Researcher: The target is a MaoC like domain-containing protein: MLLGKTHKLGRKLEEISVGEKLSLTERIEDRDLLLYLGLTNDANPLYIQHDYASQTVYKKPIVPSIMLTGIITTAVSKYLPGPGSYIMKQEINFLKPVYHYATIQFLFEVTEINNDDQTVTIYVEAFDEIEERVLLANVLVSPPQII

The starting nanobody, numbered sequentially along its chain, is: QVQLVESGGGLVQAGGSLRLSCAASGRTFGIYRMGWYRQAPGKQRELVAAITKNGRTRYGDFVKGRFTISRGNAKNTVYLQMNSLSVEDTAVYYCAAEDVSLSPGEVRKADEFDYWGQGTQVTVSS

Modeller: All structures and binding outcomes here are computed predictions, not measurements.

Researcher: Does N to Y at position 54, in CDR2, make the nanobody a better binder?

Modeller: Yes, it is predicted to, and this mutant becomes the parent. N54 lies against the target's Y123 and E125, whereas tyrosine meets target F127 and hydrogen-bonds to the backbone of E131. The ring probably suits that aromatic neighbour. The binder's Y32 also moves its hydrogen bond from target E109 to E125, while its R33 gains a salt bridge with E109.

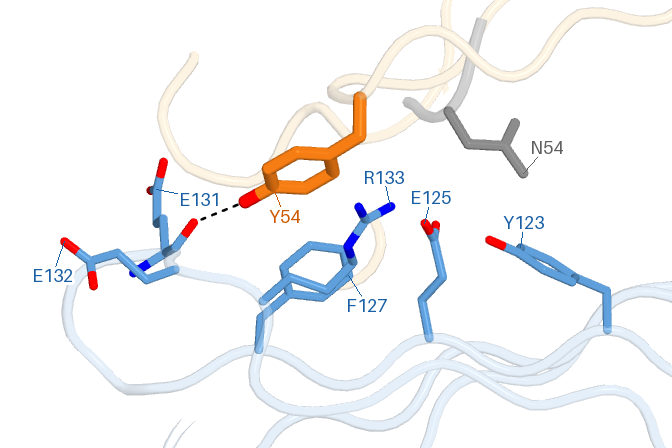
N to Y at position 54, with the old side chain gray, the new one orange and target residues, including Y123, F127 and E131, blue. In every panel, a dashed line is a polar contact in that particular model; some don't hold up in repeat predictions, and the text doesn't count them.

Researcher: Does V to Y at position 100, in CDR3, favour binding or disfavour it?

Modeller: It strongly favours predicted binding and is carried forward. Valine touches the target's L107. Tyrosine instead reaches target Q105 and F127, and its backbone hydrogen-bonds to S23. The longer, flat side chain seems to cover these strands better.

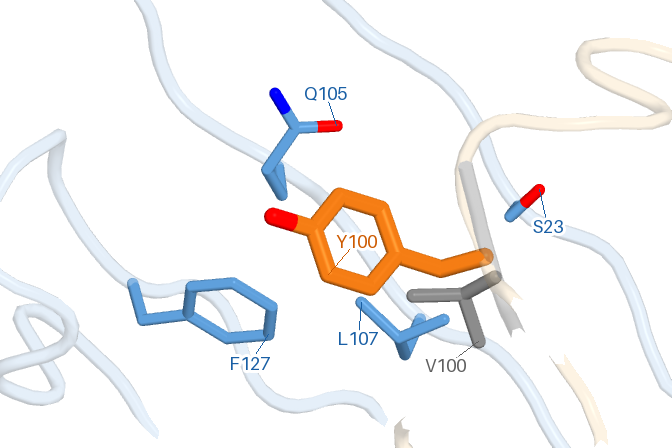
V to Y at position 100, with target S23, Q105, L107 and F127.

Researcher: Does the nanobody bind better with R to D at position 33, in CDR1?

Modeller: No, it is predicted to bind far worse, so the parent stands. Arginine forms a salt bridge with target E109, despite the positive K21 nearby. With aspartate, no reliable complex emerges, plausibly because an acid would now face an acid.

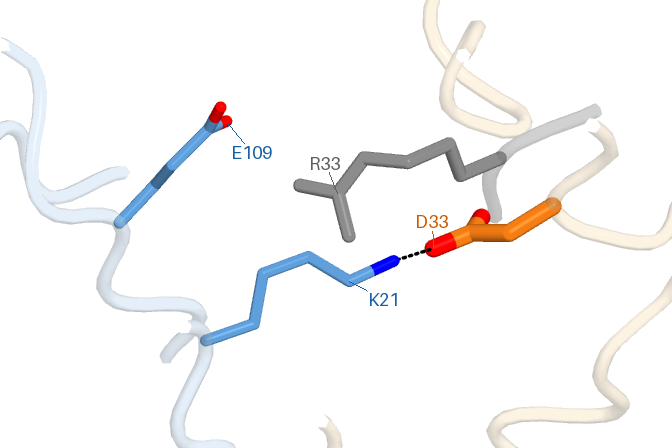
R to D at position 33, with target K21 and E109.

Researcher: How is affinity affected by Y to L at position 32, in CDR1, together with Y to P at position 100?

Modeller: Predicted affinity falls sharply, and neither change is kept. Leucine still touches target L107 but loses F127 and the hydrogen bond to E125. Proline, lacking both an aromatic ring and a backbone NH, only grazes target S23. Either change could be responsible.

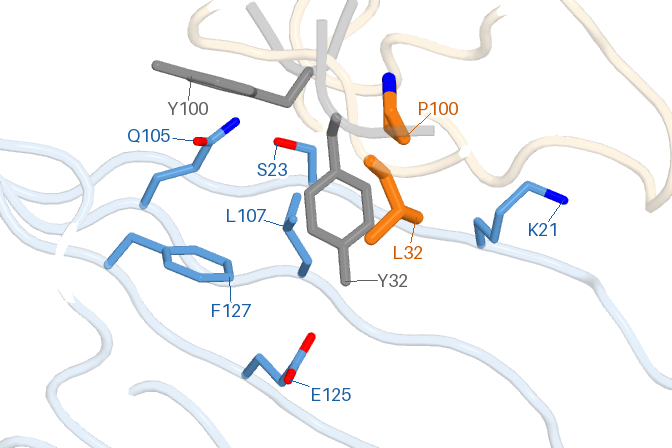
Y to L at position 32 and Y to P at position 100, with target S23, L107, E125 and F127.

Researcher: Give a verdict on R to M at position 56, in CDR2: tighter, looser or the same?

Modeller: Much looser in the prediction, so arginine stays. It pairs with target E109 and rests against Y123, while the mutant has no dependable bound arrangement. A long but neutral side chain is apparently not enough.

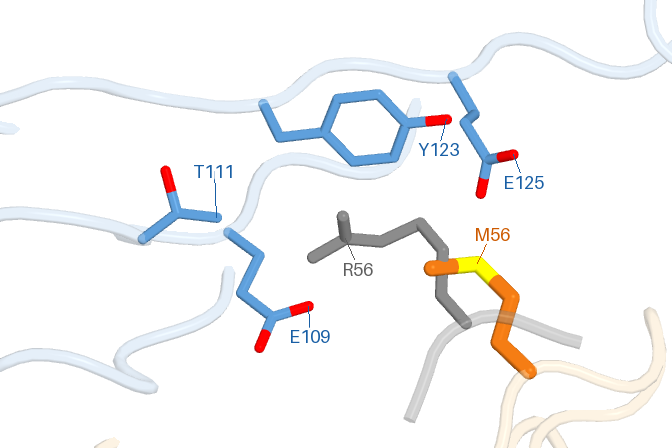
R to M at position 56, with target E109, T111, Y123 and E125.

Researcher: Does Y to T at position 54 make a better binder?

Modeller: No, a worse one is predicted, and it is set aside. Threonine hydrogen-bonds to target E125 and still touches F127, but loses R133 and the bond to the E131 backbone. It looks too short to reach that target loop.

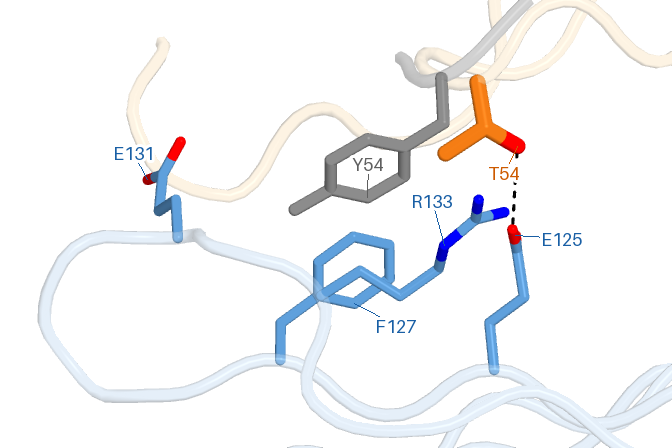
Y to T at position 54, with target E125, F127, E131 and R133.

Researcher: In CDR3, does P to V at position 104 with E to D at position 112 favour binding?

Modeller: The pair favours modelled binding and gives the new parent. Proline only brushes target S23, whereas valine settles against L24. Residue 112 keeps its backbone hydrogen bond to target K21. The added hydrophobic contact may help, but neither change is seen alone.

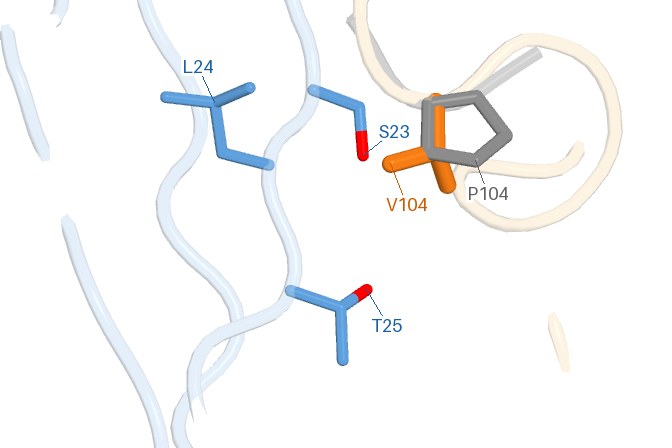
P to V at position 104, with target S23, L24 and T25.

Researcher: Is binding better with Y to W at position 54?

Modeller: No, it is predicted to be about the same, so tyrosine remains. Tryptophan keeps target F127 and R133 but gives up E125 and E131. This suggests that a large aromatic surface matters more here than tyrosine's hydrogen bond.

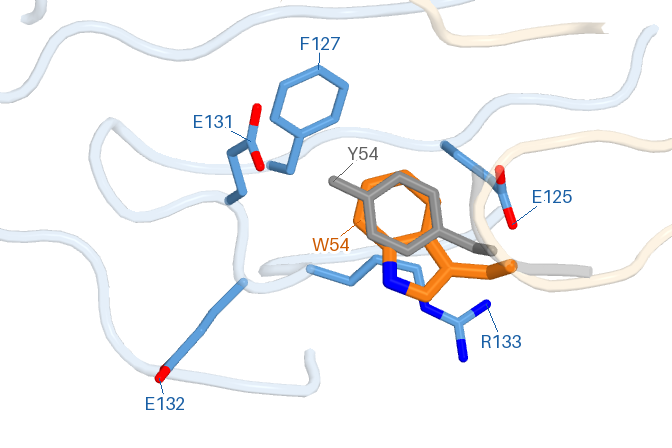
Y to W at position 54, with target E125, F127, E131 and R133.

Researcher: What does K to R at position 109, in CDR3, do to affinity?

Modeller: It has no discernible effect on computed affinity, and the parent is unchanged. Lysine makes a salt bridge with target E20 but sits near the positive R11. Arginine has neither interaction and merely skims target G19 and K21. The lost attraction and lost repulsion may cancel.

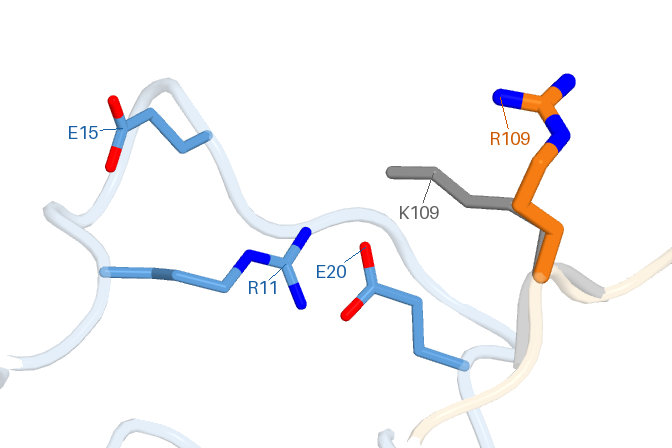
K to R at position 109, with target R11, E15 and E20.

Researcher: Tighter, looser or the same for K to M at position 53 plus Y to D at position 54?

Modeller: Looser, as modelled, so both are dropped. Methionine touches target F127 and E131 but cannot make lysine's salt bridge with E131. Aspartate pairs with target R133, yet loses the ring's contacts and approaches the like-charged E125. The two effects cannot be separated.

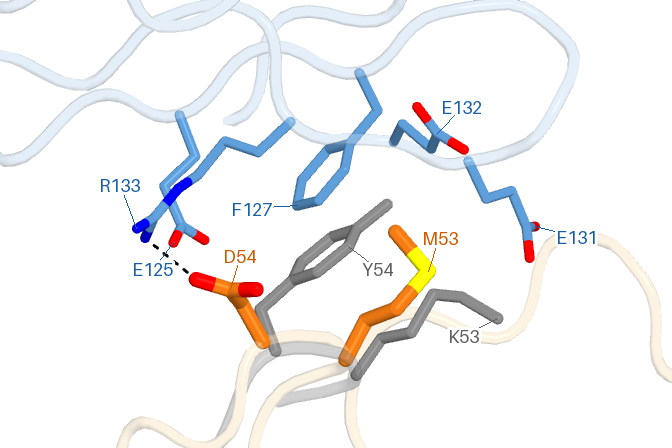
K to M at position 53 and Y to D at position 54, with target E125, F127, E131 and R133.

Researcher: Do R to W at position 33 and R to K at position 108, in CDR3, improve the binder?

Modeller: No, the mutant is predicted to be worse and is not kept. Tryptophan lies against target E109 without the salt bridge. Lysine preserves the backbone pairing with target K21 but loses arginine's packing against it. Both losses could contribute.

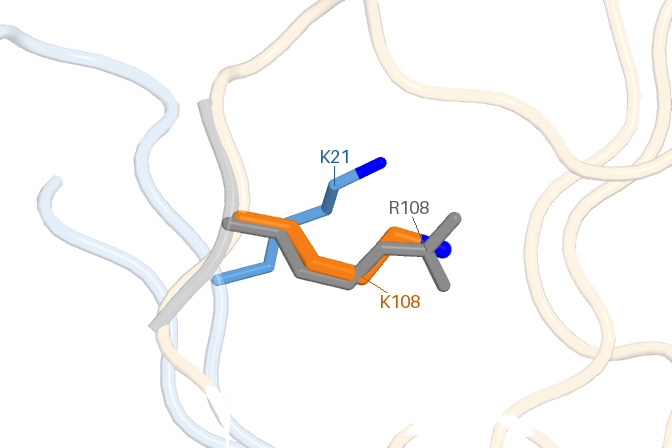
R to K at position 108, with target K21.

Researcher: Does R to G at position 56 with Y to W at position 100 favour or disfavour binding?

Modeller: It strongly disfavours predicted binding, and the parent stays. Glycine loses target Y123 and finds no lasting contact. Tryptophan holds target S23 and Q105 but meets L107 instead of F127. Since position 56 is sensitive by itself, tryptophan cannot be singled out.

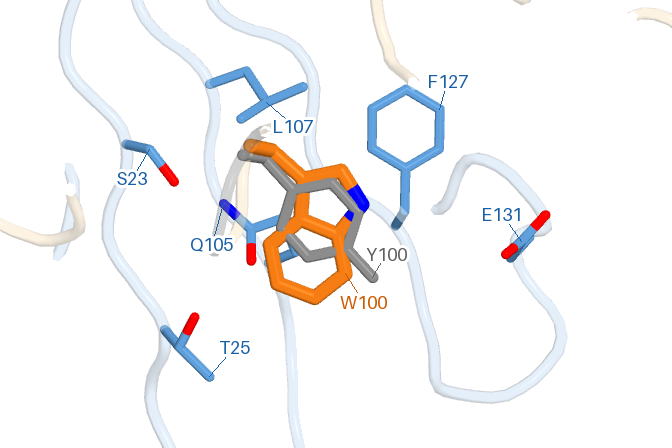
Y to W at position 100, with target S23, Q105, L107 and F127.

Researcher: Does it bind better with Y to M at position 100 and A to N at position 110, both in CDR3?

Modeller: No, far worse by prediction, so neither carries forward. In the parent, Y100 spans target Q105 and F127, while A110 sits against target G19 and bonds to K21 through its backbone. The mutant cannot be placed with confidence, leaving no contacts to explain the drop.

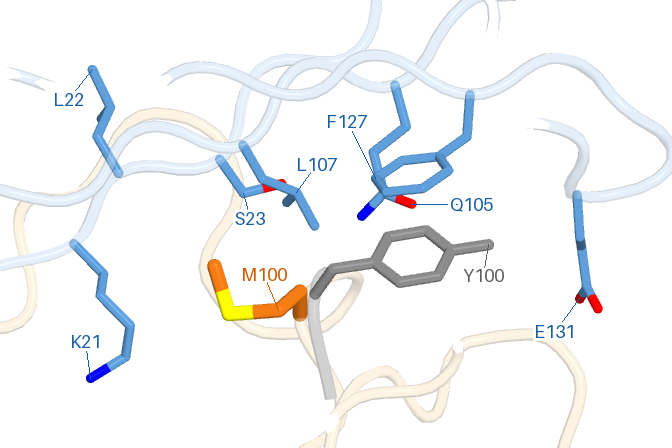
Y to M at position 100, with target S23, Q105, L107 and F127.

Researcher: How does Y to T at position 54 affect affinity now that the parent carries V104 and D112?

Modeller: Predicted affinity decreases again, and tyrosine stays. As before, threonine bonds to target E125 but loses E131 and R133, and the binder's Y100 leaves target F127. The CDR3 changes do not appear to alter this preference.

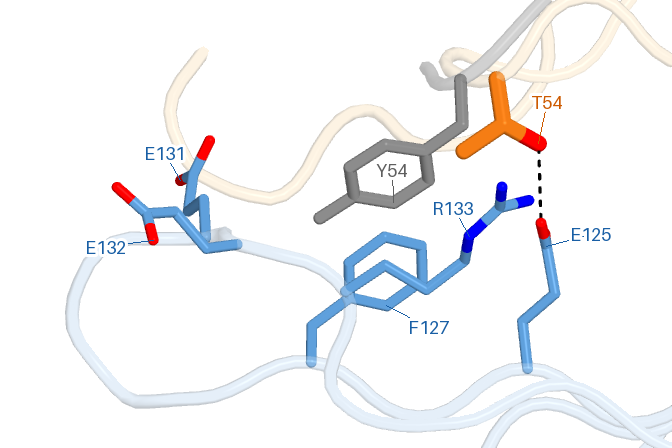
Y to T at position 54, with target E125, F127, E131, E132 and R133.

Researcher: What is the verdict on R to Y at position 33 with R to G at position 58, in CDR2?

Modeller: Much looser binding is predicted, so both arginines remain. Each forms a salt bridge with target E109. Tyrosine offers that residue a neutral hydrogen bond and touches target K21, while glycine makes no stable contact. Losing positive charge around E109 is the likely cause, though each change's share is unknown.

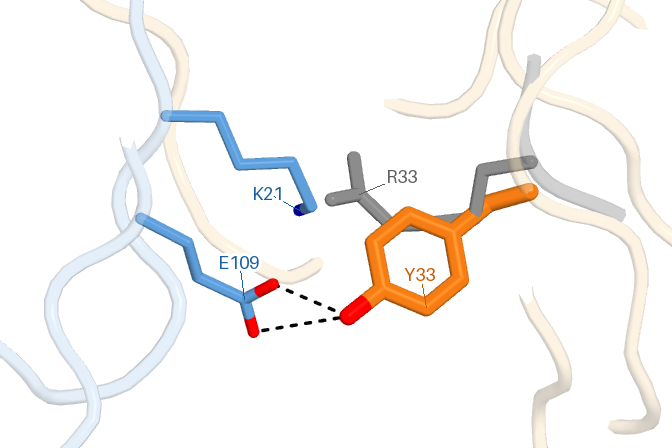
R to Y at position 33, with target K21 and E109.

Researcher: Does Y to F at position 32 make a better binder?

Modeller: No, a far worse one in the prediction, and it is discarded. The ring still meets target L107 and F127, but without the hydroxyl, the hydrogen bond to E125 disappears. The binder's Y54 loses touch with E125 too. That hydroxyl probably helps organise this patch.

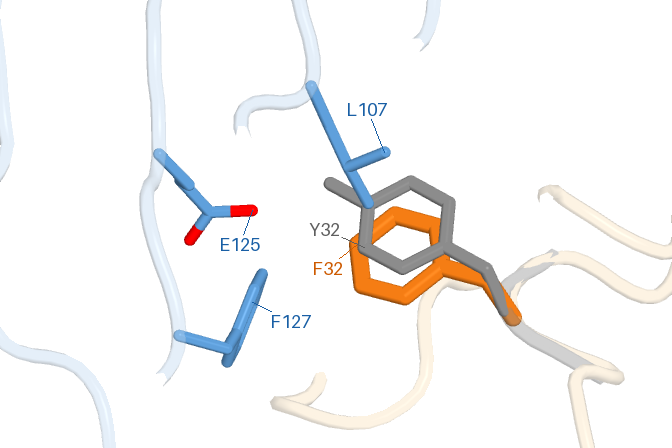
Y to F at position 32, with target L107, E125 and F127.

Researcher: Is binding favoured or disfavoured by Y to I at position 100?

Modeller: Heavily disfavoured, as computed, so the parent holds. Isoleucine touches target Q105 and L107 but loses F127 and the backbone bond to S23. Like valine, it suggests that a branched hydrophobic side chain cannot stand in for tyrosine.

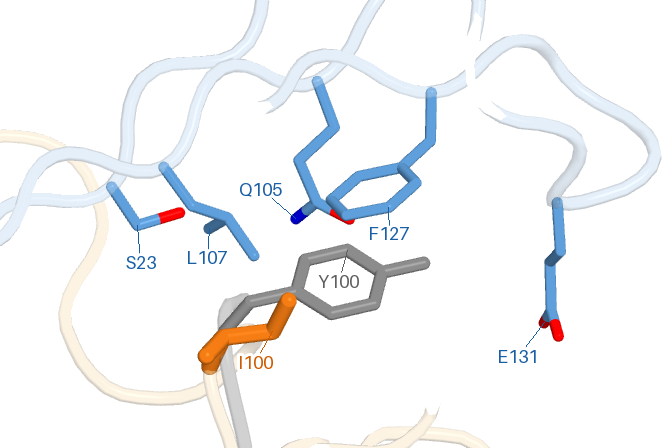
Y to I at position 100, with target S23, Q105, L107 and F127.

Researcher: Does the nanobody bind better with Y to N at position 54, restoring the starting residue?

Modeller: No, it is predicted to bind worse, and tyrosine is retained. Asparagine keeps target F127 but loses E125, E131 and R133, again pointing to the value of a large ring.

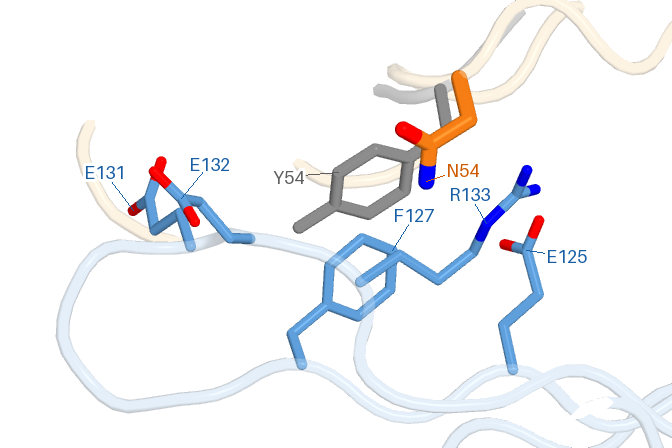
Y to N at position 54, with target E125, F127, E131 and R133.

Researcher: Which design is best overall?

Modeller: The one with N to Y at position 54, V to Y at position 100, P to V at position 104 and E to D at position 112. It is predicted to bind far better than the start, with a confidently modelled interface: QVQLVESGGGLVQAGGSLRLSCAASGRTFGIYRMGWYRQAPGKQRELVAAITKYGRTRYGDFVKGRFTISRGNAKNTVYLQMNSLSVEDTAVYYCAAEDYSLSVGEVRKADDFDYWGQGTQVTVSS

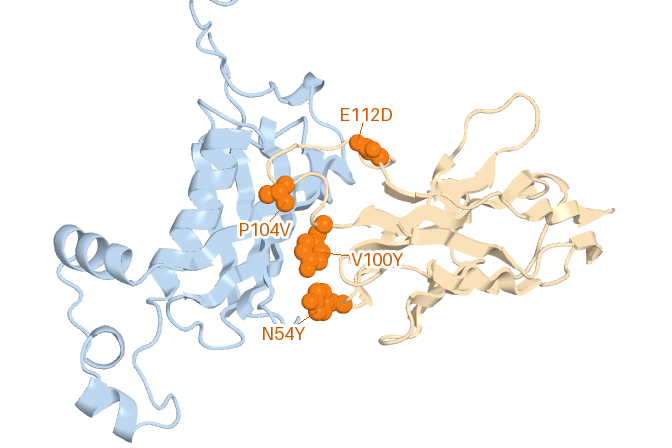
The final complex, with the target pale blue, the binder pale orange and side chains that differ from the start as orange spheres.

Researcher: What does this target want from a binder?

Modeller: The predictions favour aromatic side chains around target F127: tyrosine at binder position 32, with its hydroxyl on target E125, tyrosine at 100, and tyrosine or tryptophan at 54. They also favour arginines at 33 and 56, near target E109 and Y123, and perhaps at 58. The CDR3 backbone hydrogen-bonds to target K21 and S23, and in that loop V104 and D112 are favoured as a pair, while position 109 accepts lysine or arginine. The changes to avoid are an acid at 33, loss of arginine at 56, loss of the hydroxyl at 32, small polar residues at 54 and aliphatic residues at 100.